# Fitting a helical minibinder to a DUF4399 domain

The site on this DUF4399 domain-containing protein from Cyanophyceae posed a mixed chemical problem. Aromatic rings lay among charged side chains and exposed backbone groups, so a binder had to cover greasy surface without stranding polar atoms away from water.

Target: MKLARLTIATATLLSLGSVLTASPARSDAGHGDHGGHTPAEVPHSDGGHGDGAHGHHTPLEVSADQPVPRVSLAIAADPIGGWNLQITTENWRFAPERVNTSSLSTEGHAHLYIDGEKVTRIYSEWYYLPSLPPGEHTLTVSLNANGHEALTYQGQPIEASVVVTVPAR

Starting binder, 75 residues: QSSKKEIIEILDKGIDYLEKILDSLDYKDNGKYNPARPKKLFNDLMNIVYELDGDPPEVKELIKKFAKFYRLFSR

The two are predicted to dock like this:
């Protein structure tokens, strides 16, 4: 099976996957806690900002008694088109095999935000982004536990950002 | 419940397709092999698994298959 045929089949399966994850339209109703740049980290009684009262969006604060997870993000153009993201971590690992299990602060997955909006979850050190519009974009990845919580340290999301400028065509 | 079973079947087929993709990839590194492209499909499937509620045995077996691919893709 040639790489070109593989790419076409992959795109078809990705379209099916997108349909199956039709949750985006439904999951965005009612809260804007994406990527931790303006988390509801200042808890306050104003607003009635509920996400189900028992929300899985409550942060997982990493204790100072352990090595603190760190993350960095790099981006490069893919030779065939699109962009390749590389996520490098310390004191933390991707653990897709443990998704939706009890949270550990030393493993999980990442969330990708582009210009402040959540785009997807990432379960490995590499992610292929098929396209970006022309212009300047800020890409942010944040670390999450497999029990759905964003990781924080000293009240701040554990995240990394990179700015990329996509030329006008 | 039947929609959940259908989703699991689609995910299982997606993993089988990933196995075929991985078997066909050239790891000789005639240039630098970049695993990002097949990992997007892996990530899309994991996002579906992420949305599955409960702890049915079929989902656990599916996650074990994903763990096998994750280790292969991380090399």
């Amino acid at each position: 099976m040639k790489l070109a045929r593989l790419t076409i089949a992959t795109a078809t399966l990705l379209s099916l996957g997108s349909v199956l994850t039709a949750s985006p339209a439904r999951s965005d109703a009612g809260h804007g806690d994406h990527g931790g740049h303006t988390p509801a980290e200042v808890p306050h009684s104003d607003g009635g900002h509920g996400d189900g009262a028992h929300g899985h969006h409550t942060p997982l604060e990493v204790s100072a008694d352990q090595p603190v997870p760190r993350v960095s993000l790099a981006i490069a153009a893919d030779p065939i088109g699109g962009w390749n993201l590389q996520i490098t971590t310390e004191n933390w690992r991707f653990a897709p095999e443990r998704v939706n299990t009890s949270s550990l602060s030393t493993e999980g997955h990442a969330h990708l935000y582009i210009d402040g909006e959540k785009v997807t979850r990432i379960y490995s050190e590499w992610y292929y982004l098929p396209s970006l519009p022309p212009g300047e974009h800020t890409l942010t990845v944040s670390l999450n536990a497999n029990g759905h919580e964003a990781l924080t340290y000293q009240g701040q999301p554990i995240e990394a950002s990179v700015v990329v400028t996509v030329p006008a065509r | 419940q039947s929609s959940k079973k259908e989703i699991i079947e689609i995910l299982d087929k997606g993993i089988d397709y990933l196995e075929k993709i991985l078997d066909s990839l050239d790891y000789k590194d005639n240039g630098k092999y970049n695993p990002a492209r097949p990992k997007k499909l892996f990530n899309d499937l994991m996002n579906i698994v992420y949305e599955l509620d409960g702890d049915p045995p079929e989902v656990k077996e599916l996650i074990k298959k994903f763990a096998k691919f994750y280790r292969l893709f991380s090399r």

Structures and outcomes alike were computed, with a predicted interface rather than an assay deciding each verdict.

The binder's second helix supplied most of the starting contacts. Each round mutated the best design so far, called the reference. Below, mutated residues are always the binder's, and the partners they touch are the target's.

## Round 1: I21M, L41F, D44K, Y50F

I21, L41 and D44 touched target L6, L13 and L14, respectively, while Y50 lay against V99, R121, Y123 and H148. Upon mutation, the complex was predicted to form less readily. No reliable pose emerged, and no single change could be blamed.

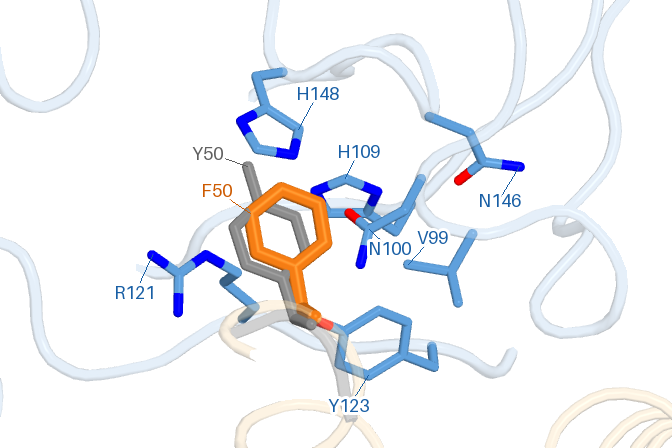
Y50F, with the old side chain gray, the new one orange, and target residues including V99, R121, Y123 and H148 blue. These views use one predicted model apiece and draw its polar contacts as dashes; only those that persist from model to model count as bonds in the text.

## Round 2: L41A, N43Y, Y70L

L41 touched target L13, N43 hydrogen-bonded to the Y123 backbone, and Y70 covered F94 and P96 while bonding to E125. What these mutations did was reduce predicted binding. The binder's placement became uncertain, perhaps through crowding at 43 or loss of the ring at 70.

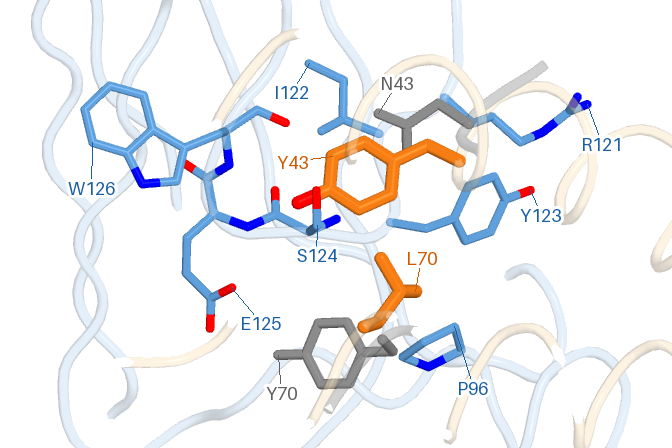
N43Y and Y70L near target P96, I122, Y123 and E125.

## Round 3: N43S

Besides bonding to the target's Y123 backbone, N43 rested on I122 and Y127 from the middle of helix 2. When serine was introduced, predicted binding improved greatly, and this variant became the reference.

S43 kept the backbone bond and the Y127 contact. The binder shifted, its D44 gaining a hydrogen bond to Y127 and its E51 losing a salt bridge to R121. Probably the shorter side chain satisfied the same backbone while letting the helix seat more comfortably.

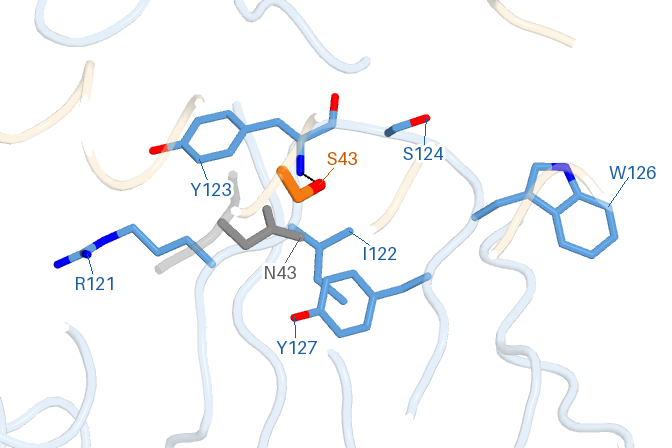
N43S beside target I122, Y123 and Y127.

## Round 4: N34L, A36P, Y50Q

N34 and A36 touched target N84, while Y50 hydrogen-bonded to H148. Relative to the new reference, the variant was predicted to bind far worse. It found no convincing pose, leaving the cause unresolved.

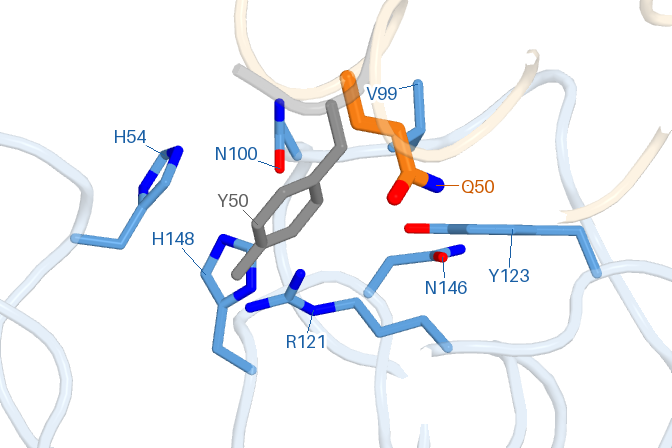
Y50Q among target V99, N100, R121 and H148.

## Round 5: A36P

A36, early in helix 2, nestled against target N84, W126 and Y128. Assessed alone, the proline variant bound far less strongly than the reference in the prediction, with no dependable pose. Proline's ring and missing amide hydrogen may have disturbed this close fit, which could also account for round 4.

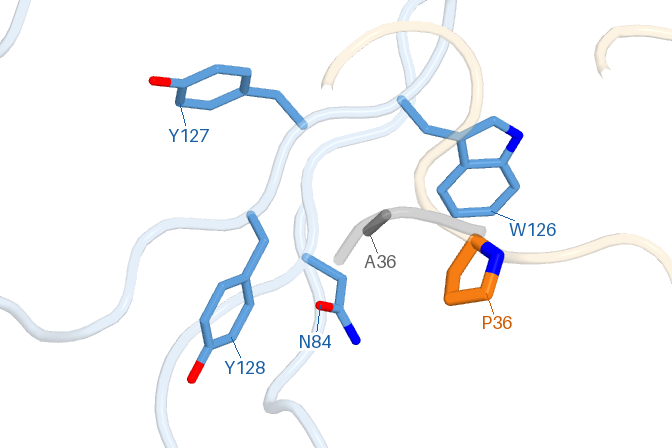
A36P against target N84, W126 and Y128.

## Round 6: R37W, Y50I, Y70K

R37 formed a salt bridge with target D78, Y50 bonded to H148, and Y70 to E125. With all three replaced, the modelled complex formed far less readily. The binder could not be placed reliably, plausibly because it had lost polar anchors across the site.

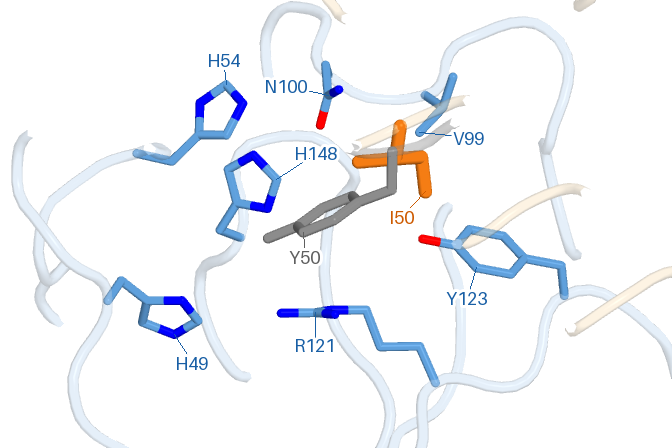
Y50I near target V99, R121 and H148.

## Round 7: D44N

D44, on helix 2, hydrogen-bonded to target Y127. Swapping acid for amide cut predicted binding sharply. N44 bonded instead to T12 and the Y128 backbone, and the shifted binder lost contacts with N84 and W126 near the start of helix 2. The short carboxylate, a good acceptor for a tyrosine hydroxyl, may have kept the helix aligned.

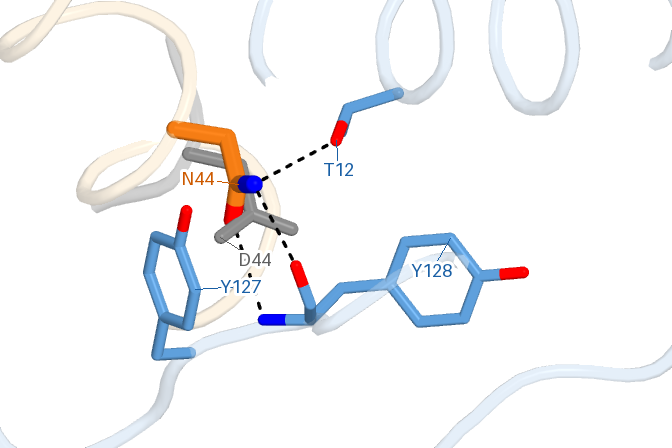
D44N with target T12, Y127 and Y128.

## Round 8: K40A, F42L, I63V

K40 lay along target Y127, Y128 and P130, F42 against P96, Y123 and S124, and I63 against E97 and V99. Once these mutations were introduced, predicted binding weakened greatly and no clear pose remained. All three side chains shrank, so lost packing was a likely cause.

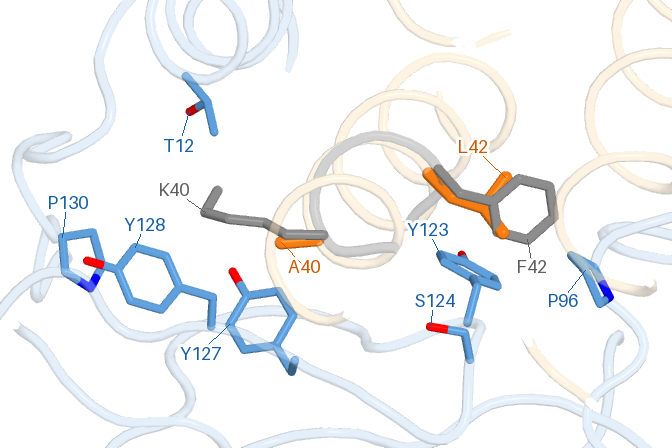
K40A and F42L beside target P96, Y123, Y128 and P130.

## Round 9: L41Y, F42H, Y70F

L41 had no steady partner, while F42 and Y70 both met target P96 and S124. Compared with the reference, this variant was expected to bind far worse. Its pose was uncertain, but histidine is more polar than phenylalanine, and F70 lacked a hydroxyl for E125; either might have mattered.

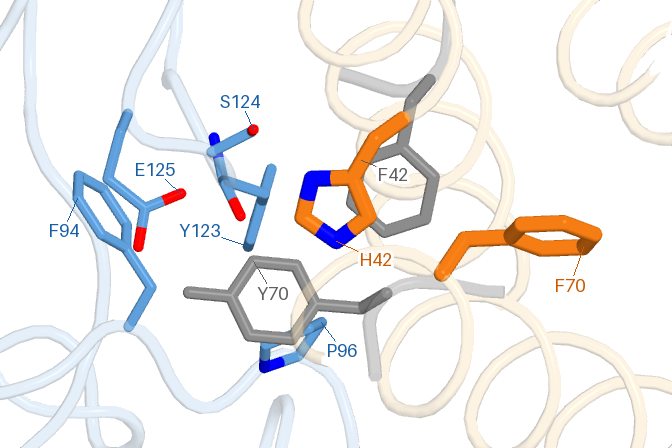
Y70F and F42H around target F94, P96, Y123 and E125.

## Round 10: N34R, S43V, Y50N, A67V

N34 touched target N84, S43 and Y50 bonded to Y123 and H148, respectively, and A67 met E97. The variant's computed binding was far weaker than the reference's, without a settled pose. Removing the S43 hydroxyl was one of several possible causes.

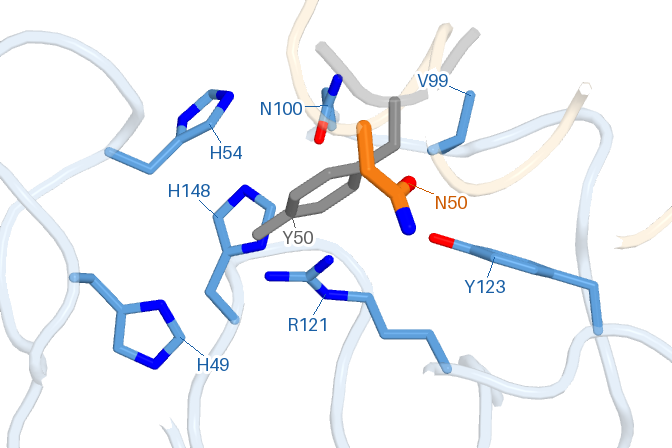
Y50N near target V99, N100 and H148.

## Round 11: N34L, D44E, M46L, Y50D

N34 met target N84, D44 bonded to Y127, M46 covered P96, V99 and Y123, and Y50 reached H148. Upon these substitutions, the predicted complex formed far less readily. No trustworthy pose explained why, though the longer acid at 44 might have misplaced the Y127 bond.

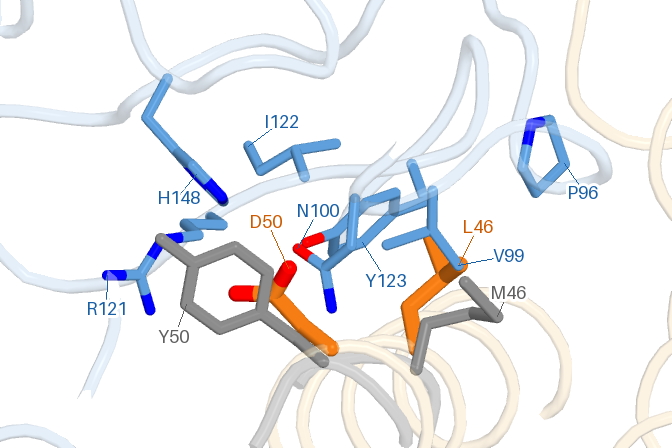
Y50D and M46L among target P96, V99, Y123 and H148.

## Round 12: A36Q, R37Y, S43N

A36 touched target W126, R37 paired with D78, and S43 held the Y123 backbone. What the trio did was lower predicted binding steeply. In the shifted pose, Q36 left W126, Y37 touched L6 and Y128 without the salt bridge, and N43 kept the backbone bond. Undoing round 3 and removing the charge probably both contributed.

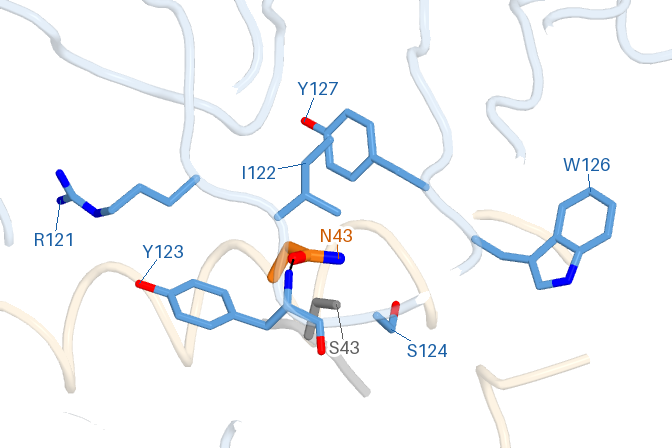
S43N beside target I122, Y123 and Y127.

## Round 13: R37H, K39Y, M46I, A67Q

R37 bridged to target D78, K39 touched S124 and W126, and M46 and A67 met the loop carrying P96 and E97. With these mutations introduced, predicted binding weakened greatly. The pose was unresolved, although histidine, shorter and mostly neutral, seemed a poor substitute for arginine.

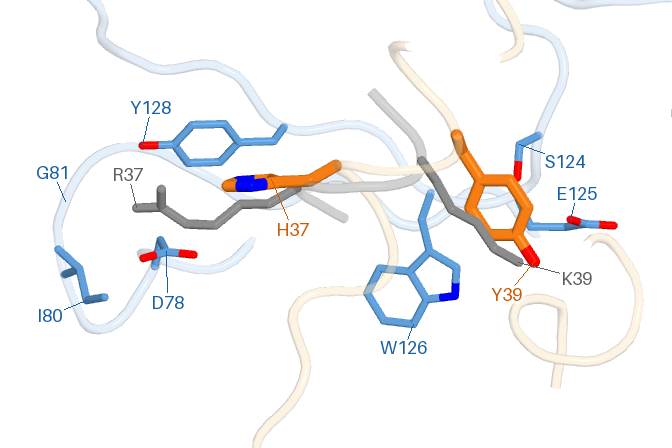
R37H and K39Y near target D78, S124, W126 and Y128.

## Round 14: S74A

S74, in the binder's tail, only grazed target E125. Relative to the reference, the alanine variant was predicted to bind far worse. A74 had no steady partner, and the binder shifted, its N34 trading N84 for a hydrogen bond to D78. These contacts did not explain so large a loss.

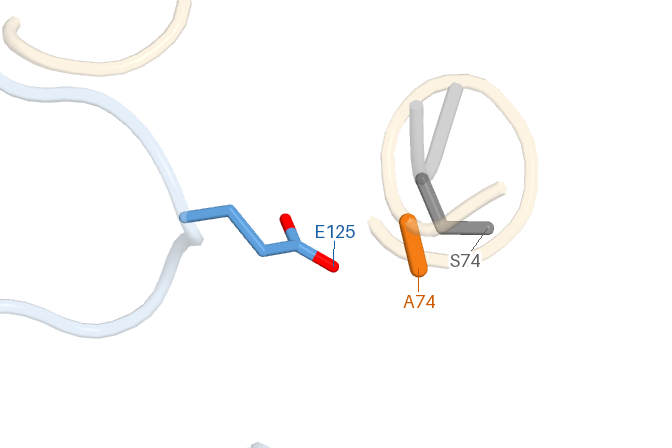
S74A near target E125.

## Round 15: P38Y, K39Q, Y50D

P38 had no steady partner, K39 leaned on target S124 and W126, and Y50 contacted V99, N100, R121 and H148. This variant was computed to bind more strongly than the reference, and replaced it.

The pose shifted, with Y38 still making no steady contact. Q39 hydrogen-bonded to S124 and the backbone of E125 and W126, while D50 bonded to Y123 and H148. Glutamine's amide, both donor and acceptor, probably suited that exposed backbone, but no mutation was isolated, and Y50D had also appeared in round 11's losing set.

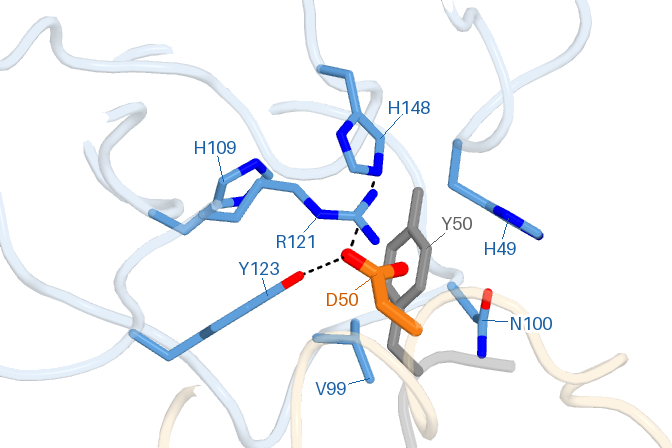
Y50D among target V99, R121, Y123 and H148.

## Round 16: N34L, Q39M, K40R, F66L

N34 bonded to target D78, Q39 held its new network, K40 lay on Y127, Y128 and P130, and F66 lacked a steady partner. After these mutations, the modelled complex formed less readily. R40 gained hydrogen bonds to Y127 and the Y128 backbone, but L34 and M39 made none, and binder D44 lost Y127. The polar losses probably outweighed the gains.

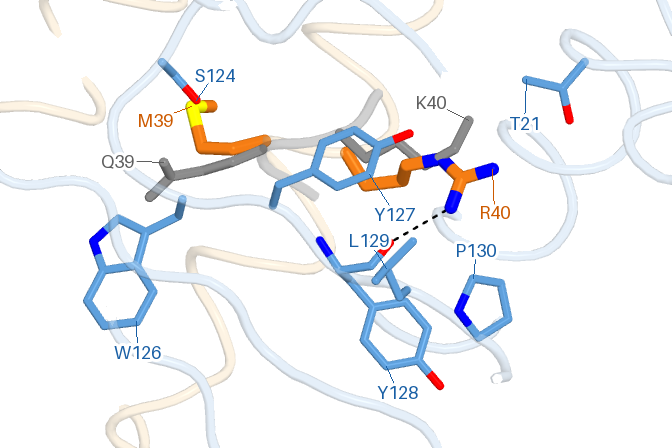
K40R and Q39M along target S124, W126, Y127 and Y128.

## Round 17: N30G, N34L, A67G, S74H

Loop residues N30 and S74 had no steady partners, N34 bonded to target D78, and A67 touched E97. What this set did was boost predicted binding, making it the reference. G30 and L34 made no lasting contact, while G67 and H74 merely brushed E97 and E125, respectively. The pose shifted, but the contacts offered no clear explanation.

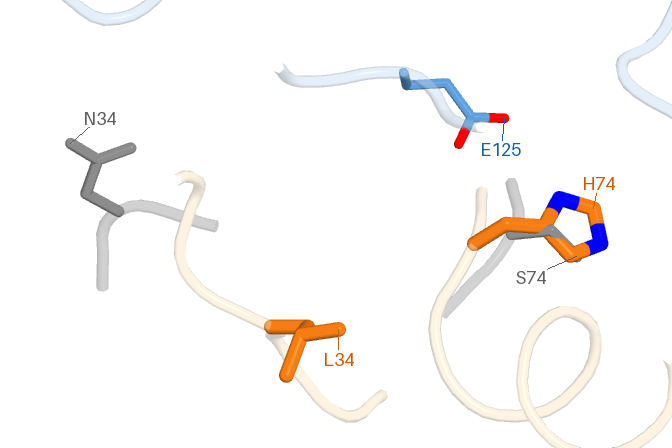
N34L and S74H, shown with target E125.

## Round 18: Y70E

From helix 3, Y70 covered target F94, P96 and S124 and hydrogen-bonded to E125. When glutamate was introduced, predicted binding weakened. E70 retained only the P96 contact, so the cost likely came from losing the ring and placing an acid near E125.

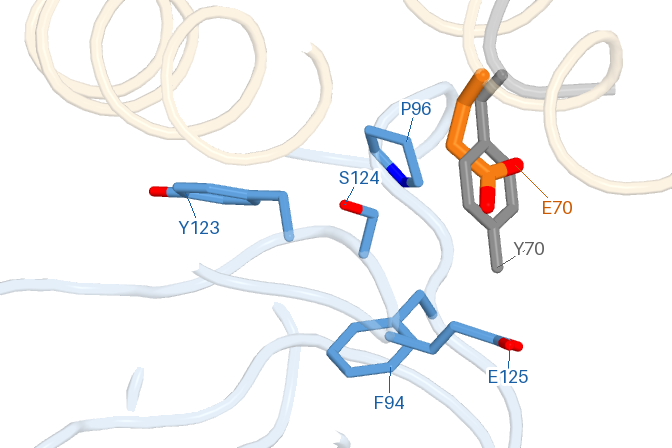
Y70E beside target F94, P96, S124 and E125.

## The resulting design

The best design came from round 17 and was predicted to bind far better than the start. It carried N30G, N34L, P38Y, K39Q, N43S, Y50D, A67G and S74H.

Final binder: QSSKKEIIEILDKGIDYLEKILDSLDYKDGGKYLPARYQKLFSDLMNIVDELDGDPPEVKELIKKFGKFYRLFHR

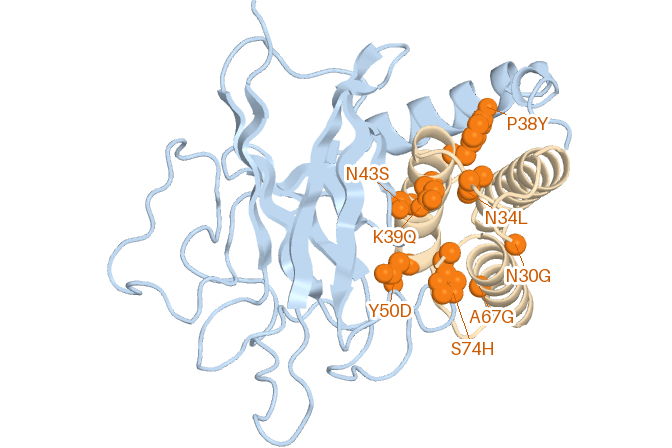
The final complex, with the target pale blue, the binder pale orange and the mutated side chains as orange spheres.

## What this target wants

The predictions favored a second helix with closely fitted polar groups. Single mutations gave the clearest evidence: a small serine at binder position 43 for the target's Y123 backbone, aspartate at 44 for Y127, and alanine at 36 against N84 and W126. On helix 3, they supported tyrosine at 70 over F94 and P96.

Contacts and combined mutations suggested, less firmly, arginine at 37 for target D78, glutamine at 39 for S124 through W126, lysine at 40 along Y127 and Y128, and hydrophobic F42 and M46 over P96 and Y123. Position 50 reached H148 as either tyrosine or aspartate. Binder N47 and E51 engaged R121 but were never varied.

The predictions disfavored proline at 36, the bulkier asparagine at 43, an amide at 44, glutamate at 70 and, for unclear reasons, alanine at 74. Changing several interface residues together usually lowered predicted binding too.